Q: The target is the REase AHJR-like domain-containing protein from Cyanobacteriota.
Target sequence: MTHQENRSPLEHRRLLRLAKEYQEKGFEVILDPSPDDLPPDLAGCSLDLVAVSTDKTIAAEVRSRETLALNGSEDLRHISEKVQMLPGWEFELVITNPRKKSHAHKGQTDD
Starting VH and VL, each numbered sequentially along its own chain: VH: DVQLQESGPSLVKPSQTLSLTCSVTGDLSSRSFVSWIRKFPGNRLEYMGYVNDSGITYYNPSLKSRISITRDTSKNQYYLDLNSVTTEDTATYYCANDDKLYWGQGTLVTVSA VL: DIVLTQSPATLSVTPGNSVSLSCRASQSIGIWLHWYQQKSHESPRLLIKATSLLASGIPSRFSGSGSGTDFTLSINSVETEDFGMYFCQQFFQQPPTFGGGTKLEIK

The two are predicted to dock like this:
């Protein structure tokens, strides 16, 4: 069972906000893309979101710190490796934290 | 802005290796892909393959036994080698930046005895 | 490989009129299709990314639509600078493949 099949309400709300943030930046957004929405090179990857602009295409994942602590990040490393092999694609991991509200809301983009 | 320019011989004999250079000027992102595409007489385009900034390559299976794409990052140059050419390899050859979808000017290579 | 069939092969038009160019894929490719323009003696130039995203510097008279297997490039009120070759390209599946092109020429 993949992470996307068990997304928490916190992760879901953050995903919807992320989609709006991308739309405000001029991206076309696909939420919860089906296998038919993705290039076959991403087969077996369950993505939270794909955002498309003239400059780039972004595969994005949303995780809480609790989910990462419980499940680890092996699926995320696998996705990142596949995305890095696709011309014009980038990977972004967005971390959300429900209990400790930091004055800095960062960590939305990884290299 | 990024600019790409192809260079190399305009005439190659059958059975020889076609070797071309793509010179890139301007800022490449650390995740840039440079690809080779050719256009045959009659306007048919064929994607040949790419190399990325880490040296990872992809080759069109139709060319896999004959093609090599390499790079020299210190010179911002990318190379195409196509072995054992025939007259059917006569085409205009382009290099392109796949992530920005910009193409070079193209260079016509004729394969003739 | 995914075959892209462009029609018509040649389209003659009087400047000022509007046209539509067709690209049909042999299997569904979602939205993962580019349109390029190639004028005589020039390299291809990106017009439309991913079906409908107009590339930087391209006039708004160009637009794209479609999904799955049927795609359309539309040019509203053709100008003399628009004549040339138009190609579609899929980037859904490797190897990327191109259509055979549509030549847009003055009537």
């Amino acid at each position: 069972m993949t992470h996307q099949e068990n997304r928490s309400p916190l992760e879901h709300r953050r995903l919807l906000r992320l989609a709006k943030e991308y739309q405000e930046k001029g991206f076309e957004v696909i939420l919860d893309p089906s296998p038919d929405d993705l290039p076959p090179d991403l087969a077996g990857c369950s993505l939270d979101l794909v955002a498309v602009s003239t400059d780039k295409t972004i595969a994005a994942e949303v995780r809480s710190r609790e989910t990462l602590a419980l499940n680890g990040s092996e699926d995320l490393r696998h996705i990142s490796e596949k995305v890095q092999m696709l011309p014009g694609w980038e990977f972004e991991l967005v971390i959300t934290n429900p209990r400790k509200k930091s004055h800095a809301h960062k960590g939305q983009t990884d290299d | 802005d990024v600019q790409l320019q192809e260079s190399g011989p305009s005439l190659v004999k059958p059975s020889q290796t076609l070797s071309l250079t793509c010179s890139v000027t301007g800022d490449l992102s650390s995740r840039s892909f440079v690809s080779w595409i050719r256009k045959f007489p009659g306007n048919r385009l064929e994607y040949m393959g790419y190399v990325n900034d880490s040296g990872i390559t992809y080759y069109n299976p139709s060319l896999k036994s004959r093609i090599s794409i390499t790079r020299d990052t210190s010179k911002n140059q990318y190379y195409l080698d196509l072995n054992s050419v025939t007259t059917e390899d006569t085409a205009t050859y382009y290099c392109a930046n796949d992530d920005k979808l910009y193409w070079g000017q193209g260079t016509l290579v004729t394969v003739s005895a | 490989d995914i075959v892209l069939t462009q029609s018509p092969a040649t389209l003659s038009v009087t400047p000022g009129n509007s046209v539509s160019l067709s690209c049909r894929a042999s299997q569904s490719i979602g939205i993962w299709l580019h349109w390029y323009q190639q004028k005589s003696h020039e390299s291809p130039r990106l017009l439309i990314k991913a079906t409908s995203l107009l590339a930087s510097g391209i006039p708004s008279r160009f637009s794209g639509s479609g999904s799955g297997t049927d795609f359309t490039l539309s040019i509203n009120s053709v100008e003399t600078e628009d004549f040339g070759m138009y190609f579609c390209q899929q980037f859904f599946q490797q190897p990327p493949t191109f259509g055979g092109g549509t030549k847009l020429e003055i009537k």
Structures and binding changes here are all computed by models; none has been measured. Step 1 takes the starting design as the parent and makes one substitution, VH F33K. F33 is in CDR-H1 and packs on target M85, L86 and P87. Classify the effect on binding to the target as increased, decreased or unchanged.

A: Decreased, by a large predicted margin, so the parent stays. The model doesn't place K33 reliably, so its contacts are unknown. A likely reason is that lysine brings a positive charge to a spot where phenylalanine met mostly greasy side chains.

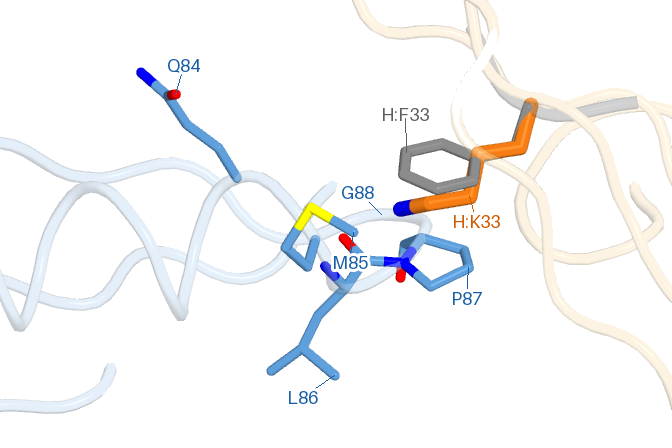
VH F33K laid onto the parent's pose, with the old side chain gray, the new one orange and target Q84, M85, L86, P87 and G88 blue. The close-ups each come from a single predicted structure, whose polar contacts are dashed; only those that persist from model to model count as bonds in the text.

Q: Step 2 joins two VL substitutions, W32T+F92W. W32, in CDR-L1, hydrogen-bonds to the backbone of target D37 and packs on V52, T57 and W89. F92, in CDR-L3, packs on target L38, P39 and P40. Predict the consequence for target engagement.

A: Probably much weaker engagement, and the parent is kept. Neither new side chain gets a trustworthy position. Threonine is far smaller than tryptophan, which may leave the W32 site underfilled, but the pair can't be split into separate effects.

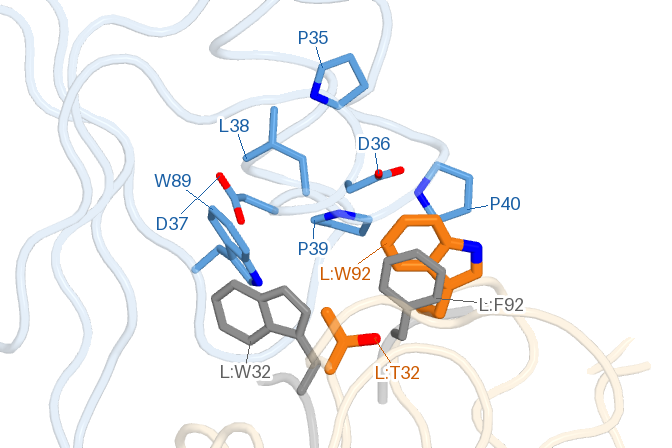
VL W32T+F92W beside target P35, D36, D37, L38, P39, P40 and W89.

Q: Step 3 is VH F33M + VL K49E. F33 has the same M85, L86 and P87 contacts as before. K49, a VL framework residue, hydrogen-bonds to the backbone of target S53 and packs on S53 and T54. What's the likely effect?

A: Likely a large loss in binding; the parent is unchanged. The model is unsure where either residue goes. K49E turns a positive charge negative, which may undo the contact with S53, though F33M could share the blame.

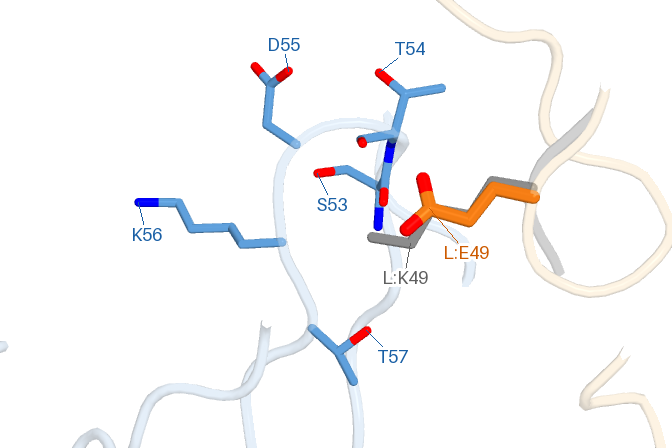
VL K49E laid onto the parent's pose, near target S53, T54, D55, K56 and T57.

Q: Step 4 is VH R31G + VL L54Q. R31, in CDR-H1, has no lasting contact with the target, and L54, in CDR-L2, only grazes target T54. Is binding increased, decreased or unchanged?

A: Decreased, and the predicted drop is large, so the parent carries on. Neither replacement is placed with confidence. The parent's contacts at these two positions are too slight to explain a loss of this size.

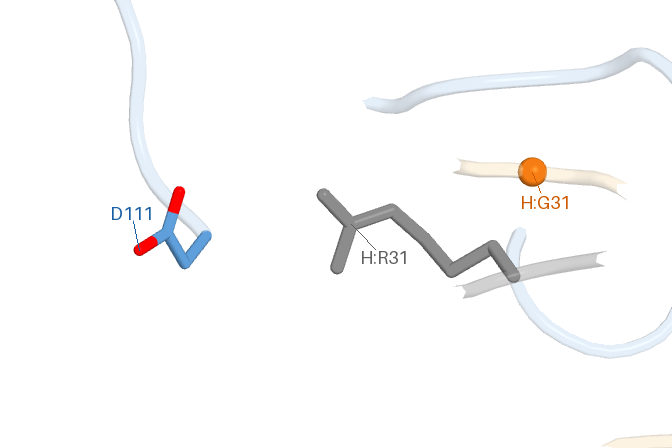
VH R31G laid onto the parent's pose, with target D111.

Q: Step 5 is all in VH: F33Y+I56N. F33 packs on target M85, L86 and P87, while I56, in CDR-H2, packs on M85. What does this pair do to target engagement?

A: Probably weaker engagement, a plain loss, and the parent holds. The modelled positions of Y33 and N56 aren't dependable. Asparagine is polar where isoleucine offered M85 a greasy surface, which may hurt, but the tyrosine came with it.

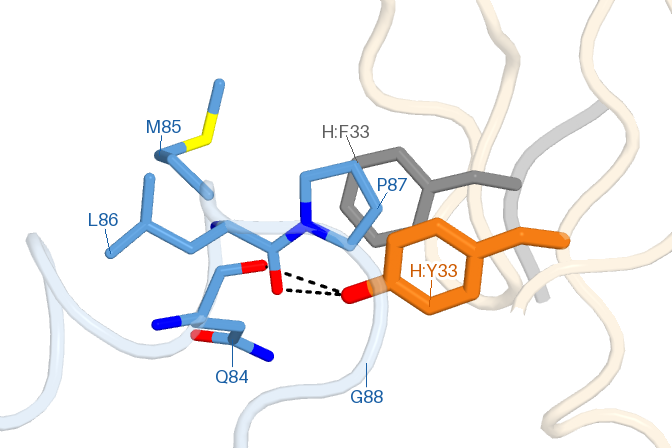
VH F33Y beside target Q84, M85, L86, P87 and G88.

Q: Step 6 is VH F33I+D98L. F33 is still against M85, L86 and P87, and D98, in CDR-H3, just brushes target P87. What's the likely effect?

A: Likely a loss in binding, and a large one; the parent remains. Neither new residue has a reliable predicted position. Both are greasy, so greasiness alone doesn't seem to satisfy this region, and the two can't be judged separately.

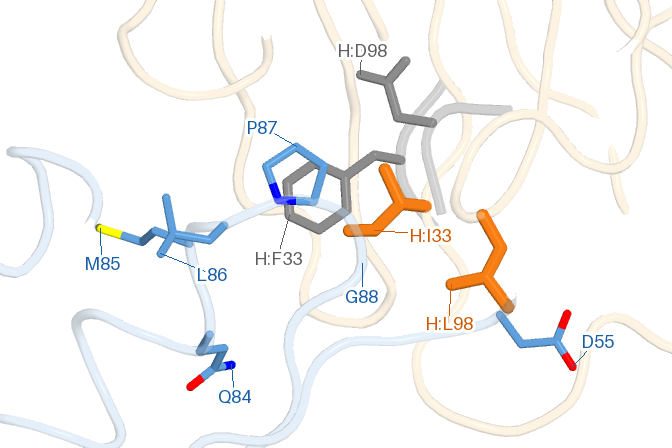
VH F33I+D98L beside target D55, Q84, M85, L86, P87 and G88.

Q: Step 7 is a single substitution, VL L53F. L53, in CDR-L2, packs on target E28, V52 and S53. Would binding be increased, decreased or unchanged?

A: Decreased, a plain predicted loss, so L53 stays in the parent. The model can't settle where F53 sits. Phenylalanine is bulkier than leucine, and the space may not suit the extra size.

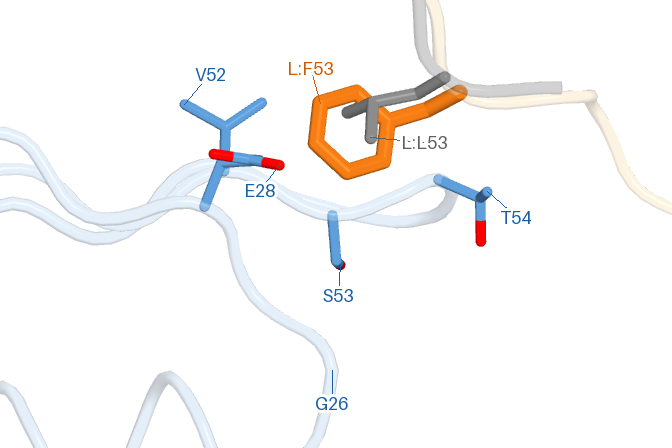
VL L53F beside target G26, E28, V52, S53 and T54.

Q: Step 8 returns to that position with VL L53I, so the same contacts with E28, V52 and S53 are at stake. Predict the consequence for engagement.

A: Probably much weaker engagement, and the parent keeps its leucine. I53 has no dependable position either. Isoleucine matches leucine in size and greasiness, so the difference may come down to shape; the contacts don't settle it.

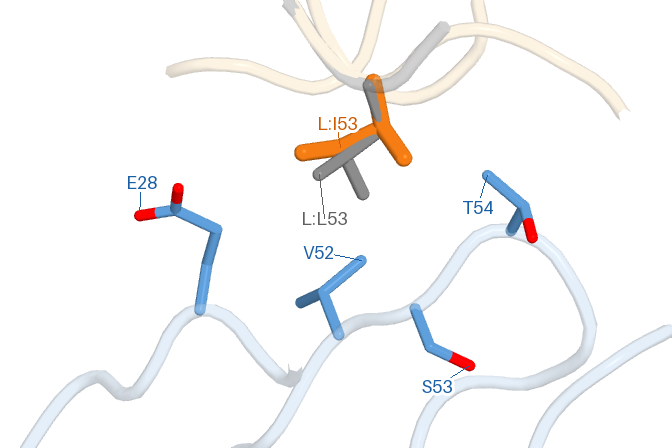
VL L53I laid onto the parent's pose, near target E28, V52, S53 and T54.

Q: Step 9 is VL P96Y. P96, in CDR-L3, makes no steady contact with the target. What's the likely effect?

A: Likely a large gain in binding, so the parent now carries VL Y96. The new tyrosine only skims target P87. An aromatic ring beside a proline is usually favorable, though so light a touch hardly accounts for the whole gain.

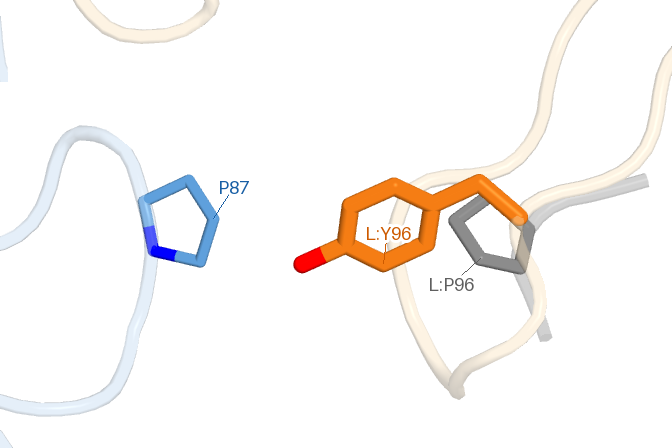
VL P96Y beside target P87.

Q: Step 10 is VH K100G + VL A55M. K100, in CDR-H3, has no steady target contact, and A55, in CDR-L2, barely meets target T54. Classify the effect on binding.

A: Increased, a plain predicted gain, and both substitutions join the parent. M55 now packs on T54, while G100 still touches nothing steadily. Methionine's longer side chain may help, but the glycine hasn't been tested apart from it.

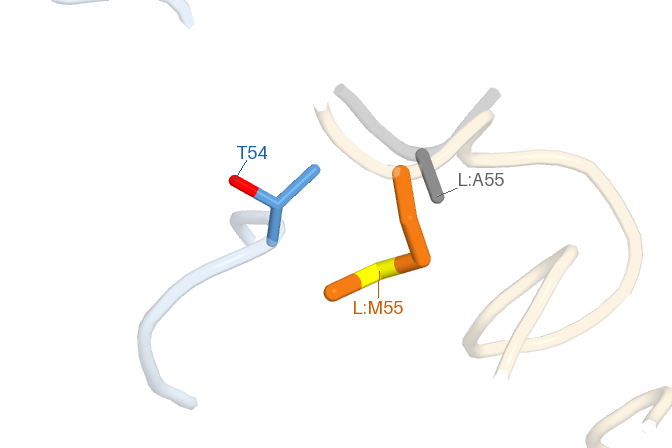
VL A55M beside target T54.

Q: Step 11 is VL Y96K. In the current parent, Y96 packs on target P87. What would lysine do to target engagement?

A: Probably much weaker engagement, so Y96 is retained. The model offers no reliable position for K96. Lysine swaps an aromatic ring for a flexible charged chain, likely a poorer partner for a proline.

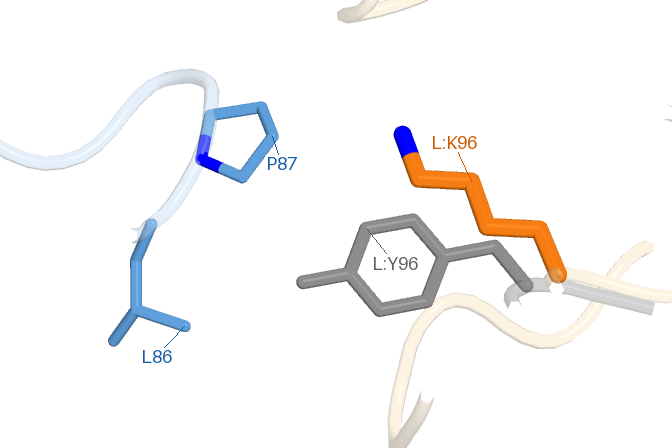
VL Y96K beside target L86 and P87.

Q: Step 12 is VL F92L. F92 packs on target L38, P39 and P40. What's the likely effect?

A: Likely a loss in binding, plain in size, and F92 stays in the parent. L92 keeps only the L38 contact. On the other chain, VH Y50 loses its hydrogen bond to the M85 backbone and its packing on P87, and VH N52 loses its hydrogen bond to the Q84 backbone. The smaller, non-aromatic side chain probably covers the two prolines less well.

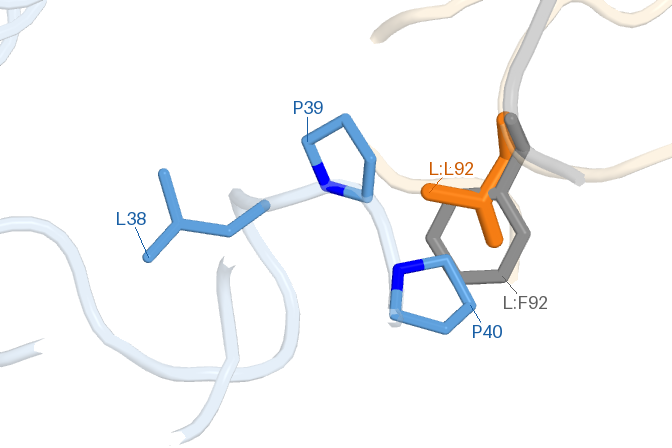
VL F92L beside target L38, P39 and P40.

Q: Step 13 is VH F33G, which removes the side chain that packs on target M85, L86 and P87. Is binding increased, decreased or unchanged?

A: Unchanged, or nearly so, by prediction; the parent keeps F33. G33 has no steady contact with the target. In this parent, then, the phenylalanine's packing seems to add little, and the loss with lysine in step 1 looks more like a penalty for the charge than for missing contacts.

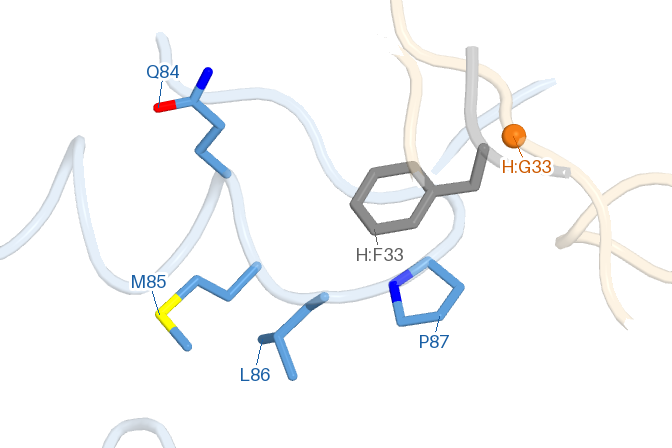
VH F33G beside target Q84, M85, L86 and P87.

Q: Step 14 is VH N52S. N52, in CDR-H2, hydrogen-bonds to the backbone of target Q84. Predict the consequence for engagement.

A: Probably no real change in engagement, and the parent keeps N52. S52 makes no steady contact, while VL W32 picks up packing on target V50. That new contact may offset the lost hydrogen bond.

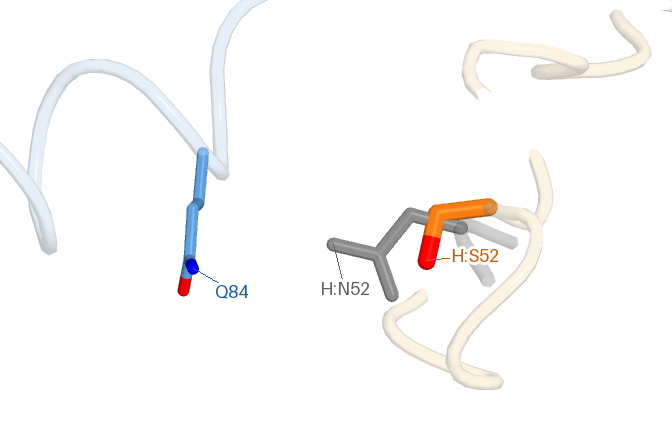
VH N52S beside target Q84.

Q: Step 15 is VH F33H, at the position where F33 packs on M85, L86 and P87. What's the likely effect?

A: Likely a gain in binding, a plain one, so H33 enters the parent. H33 hydrogen-bonds to the backbone of target Q84 and still packs on P87. Elsewhere in VH, R31 forms a salt bridge with target D55, Y50 packs on M85 and D98 packs on G88. Histidine may suit the site because it is both aromatic and polar.

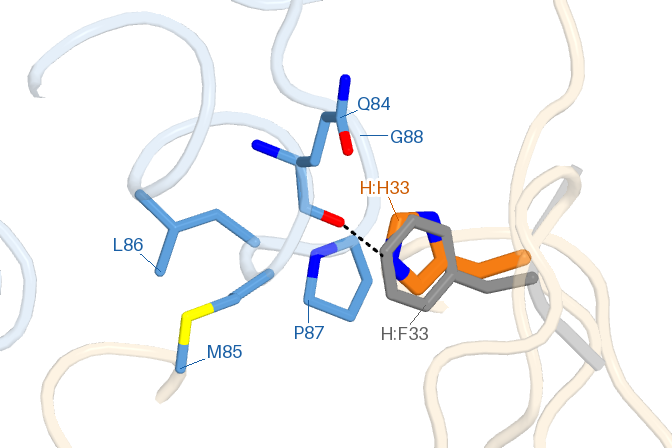
VH F33H beside target Q84, M85, L86, P87 and G88.

Q: Step 16 is VH H33F + VL Y96A. H33 has the Q84 and P87 contacts just described, and Y96 packs on target P87. Classify the effect on binding.

A: Decreased, by a large predicted margin, and the parent is kept. F33 regains M85, L86 and P87, but A96 touches nothing steadily. VH R31 loses its hydrogen bond to the D55 backbone, and Y50 and D98 lose their packing on M85 and G88. H33F alone simply reverses step 15, a plain difference, so losing the tyrosine ring probably adds to the damage.

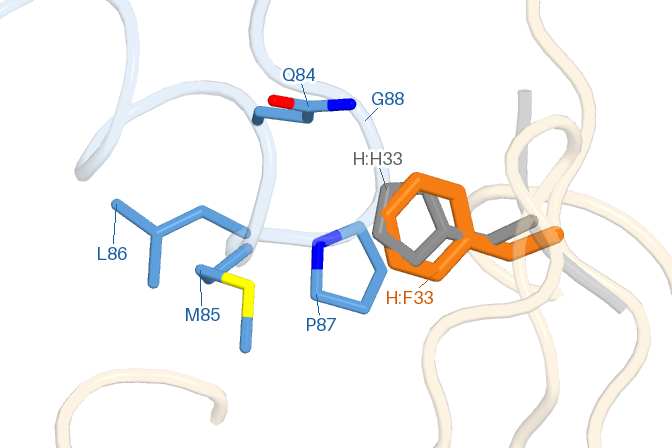
VH H33F beside target Q84, M85, L86, P87 and G88.

Q: Step 17 is VL Y96M, again where Y96 packs on target P87. What happens to target engagement?

A: Probably much weaker engagement, so the tyrosine stays in the parent. M96 still packs on P87, so the listed contacts don't explain the drop. Methionine is greasy but not aromatic, which may be what matters.

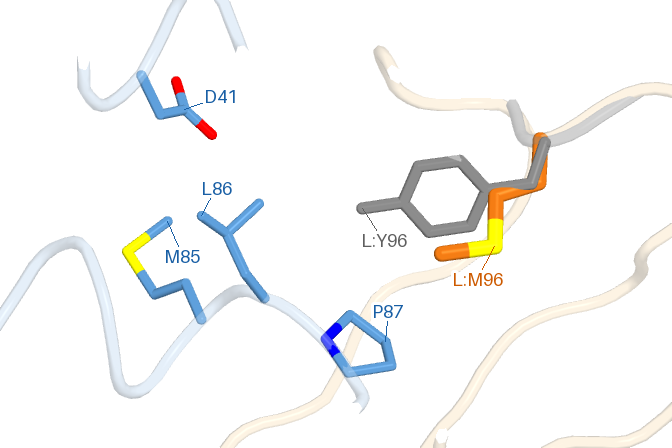
VL Y96M beside target D41, M85, L86 and P87.

Q: Step 18 is VL M55I+S56T, both in CDR-L2. M55 packs on target T54, and S56 barely reaches it. What's the likely effect?

A: Likely a large loss in binding, and the parent stands. I55 and T56 touch T54 much as the old residues did, but VH R31 loses its salt bridge with target D55. Losing that pairing of opposite charges may contribute; which substitution is responsible is unknown.

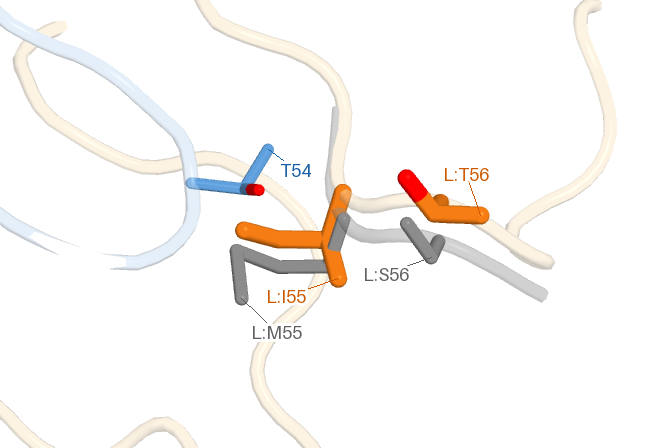
VL M55I+S56T beside target T54.

Q: Which design is best overall?

A: The parent left after step 18, which carries VH F33H and K100G with VL A55M and P96Y. Its predicted binding is far stronger than the starting design's, and the model is confident of its interface.
Final VH and VL: VH: DVQLQESGPSLVKPSQTLSLTCSVTGDLSSRSHVSWIRKFPGNRLEYMGYVNDSGITYYNPSLKSRISITRDTSKNQYYLDLNSVTTEDTATYYCANDDGLYWGQGTLVTVSA VL: DIVLTQSPATLSVTPGNSVSLSCRASQSIGIWLHWYQQKSHESPRLLIKATSLLMSGIPSRFSGSGSGTDFTLSINSVETEDFGMYFCQQFFQQPYTFGGGTKLEIK

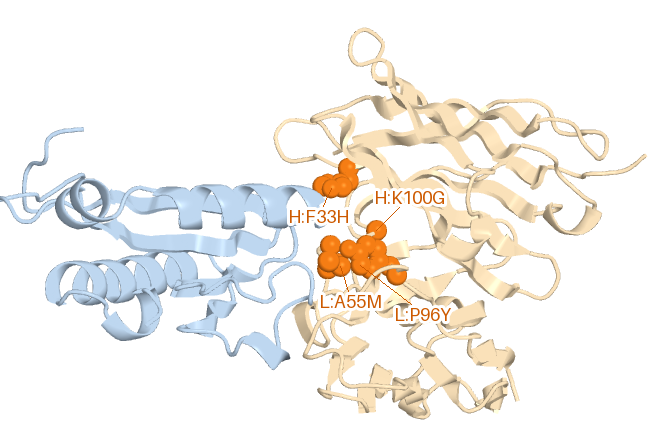
The whole final complex, with the target pale blue, the binder pale orange and the side chains that differ from the start shown as orange spheres.

Q: What does this target want from a binder?

A: The predictions favor aromatic side chains against its proline-rich loops. At VL 96, tyrosine is preferred over proline, lysine, alanine and methionine, although alanine was tried only alongside H33F. At VL 92, phenylalanine is favored over leucine, and it covers target L38, P39 and P40. VL W32 reaches D37, V52, T57 and W89 and looks worth keeping, but it was only changed together with F92.

VH 33 favors a side chain that is aromatic and polar. Histidine does best, phenylalanine and glycine come out about level, and a lysine is best avoided. VL 53 favors leucine, with both phenylalanine and isoleucine predicted to be worse. At VL 55, methionine looks useful against T54, though it arrived with K100G.

Charge deserves care near target S53 to D55. Keeping VL K49 and VH R31 positive is the safer choice, but each was replaced only in a pair. VH Y50 contacts M85 and P87 and was never varied, so its worth is untested. VH N52 appears to tolerate serine.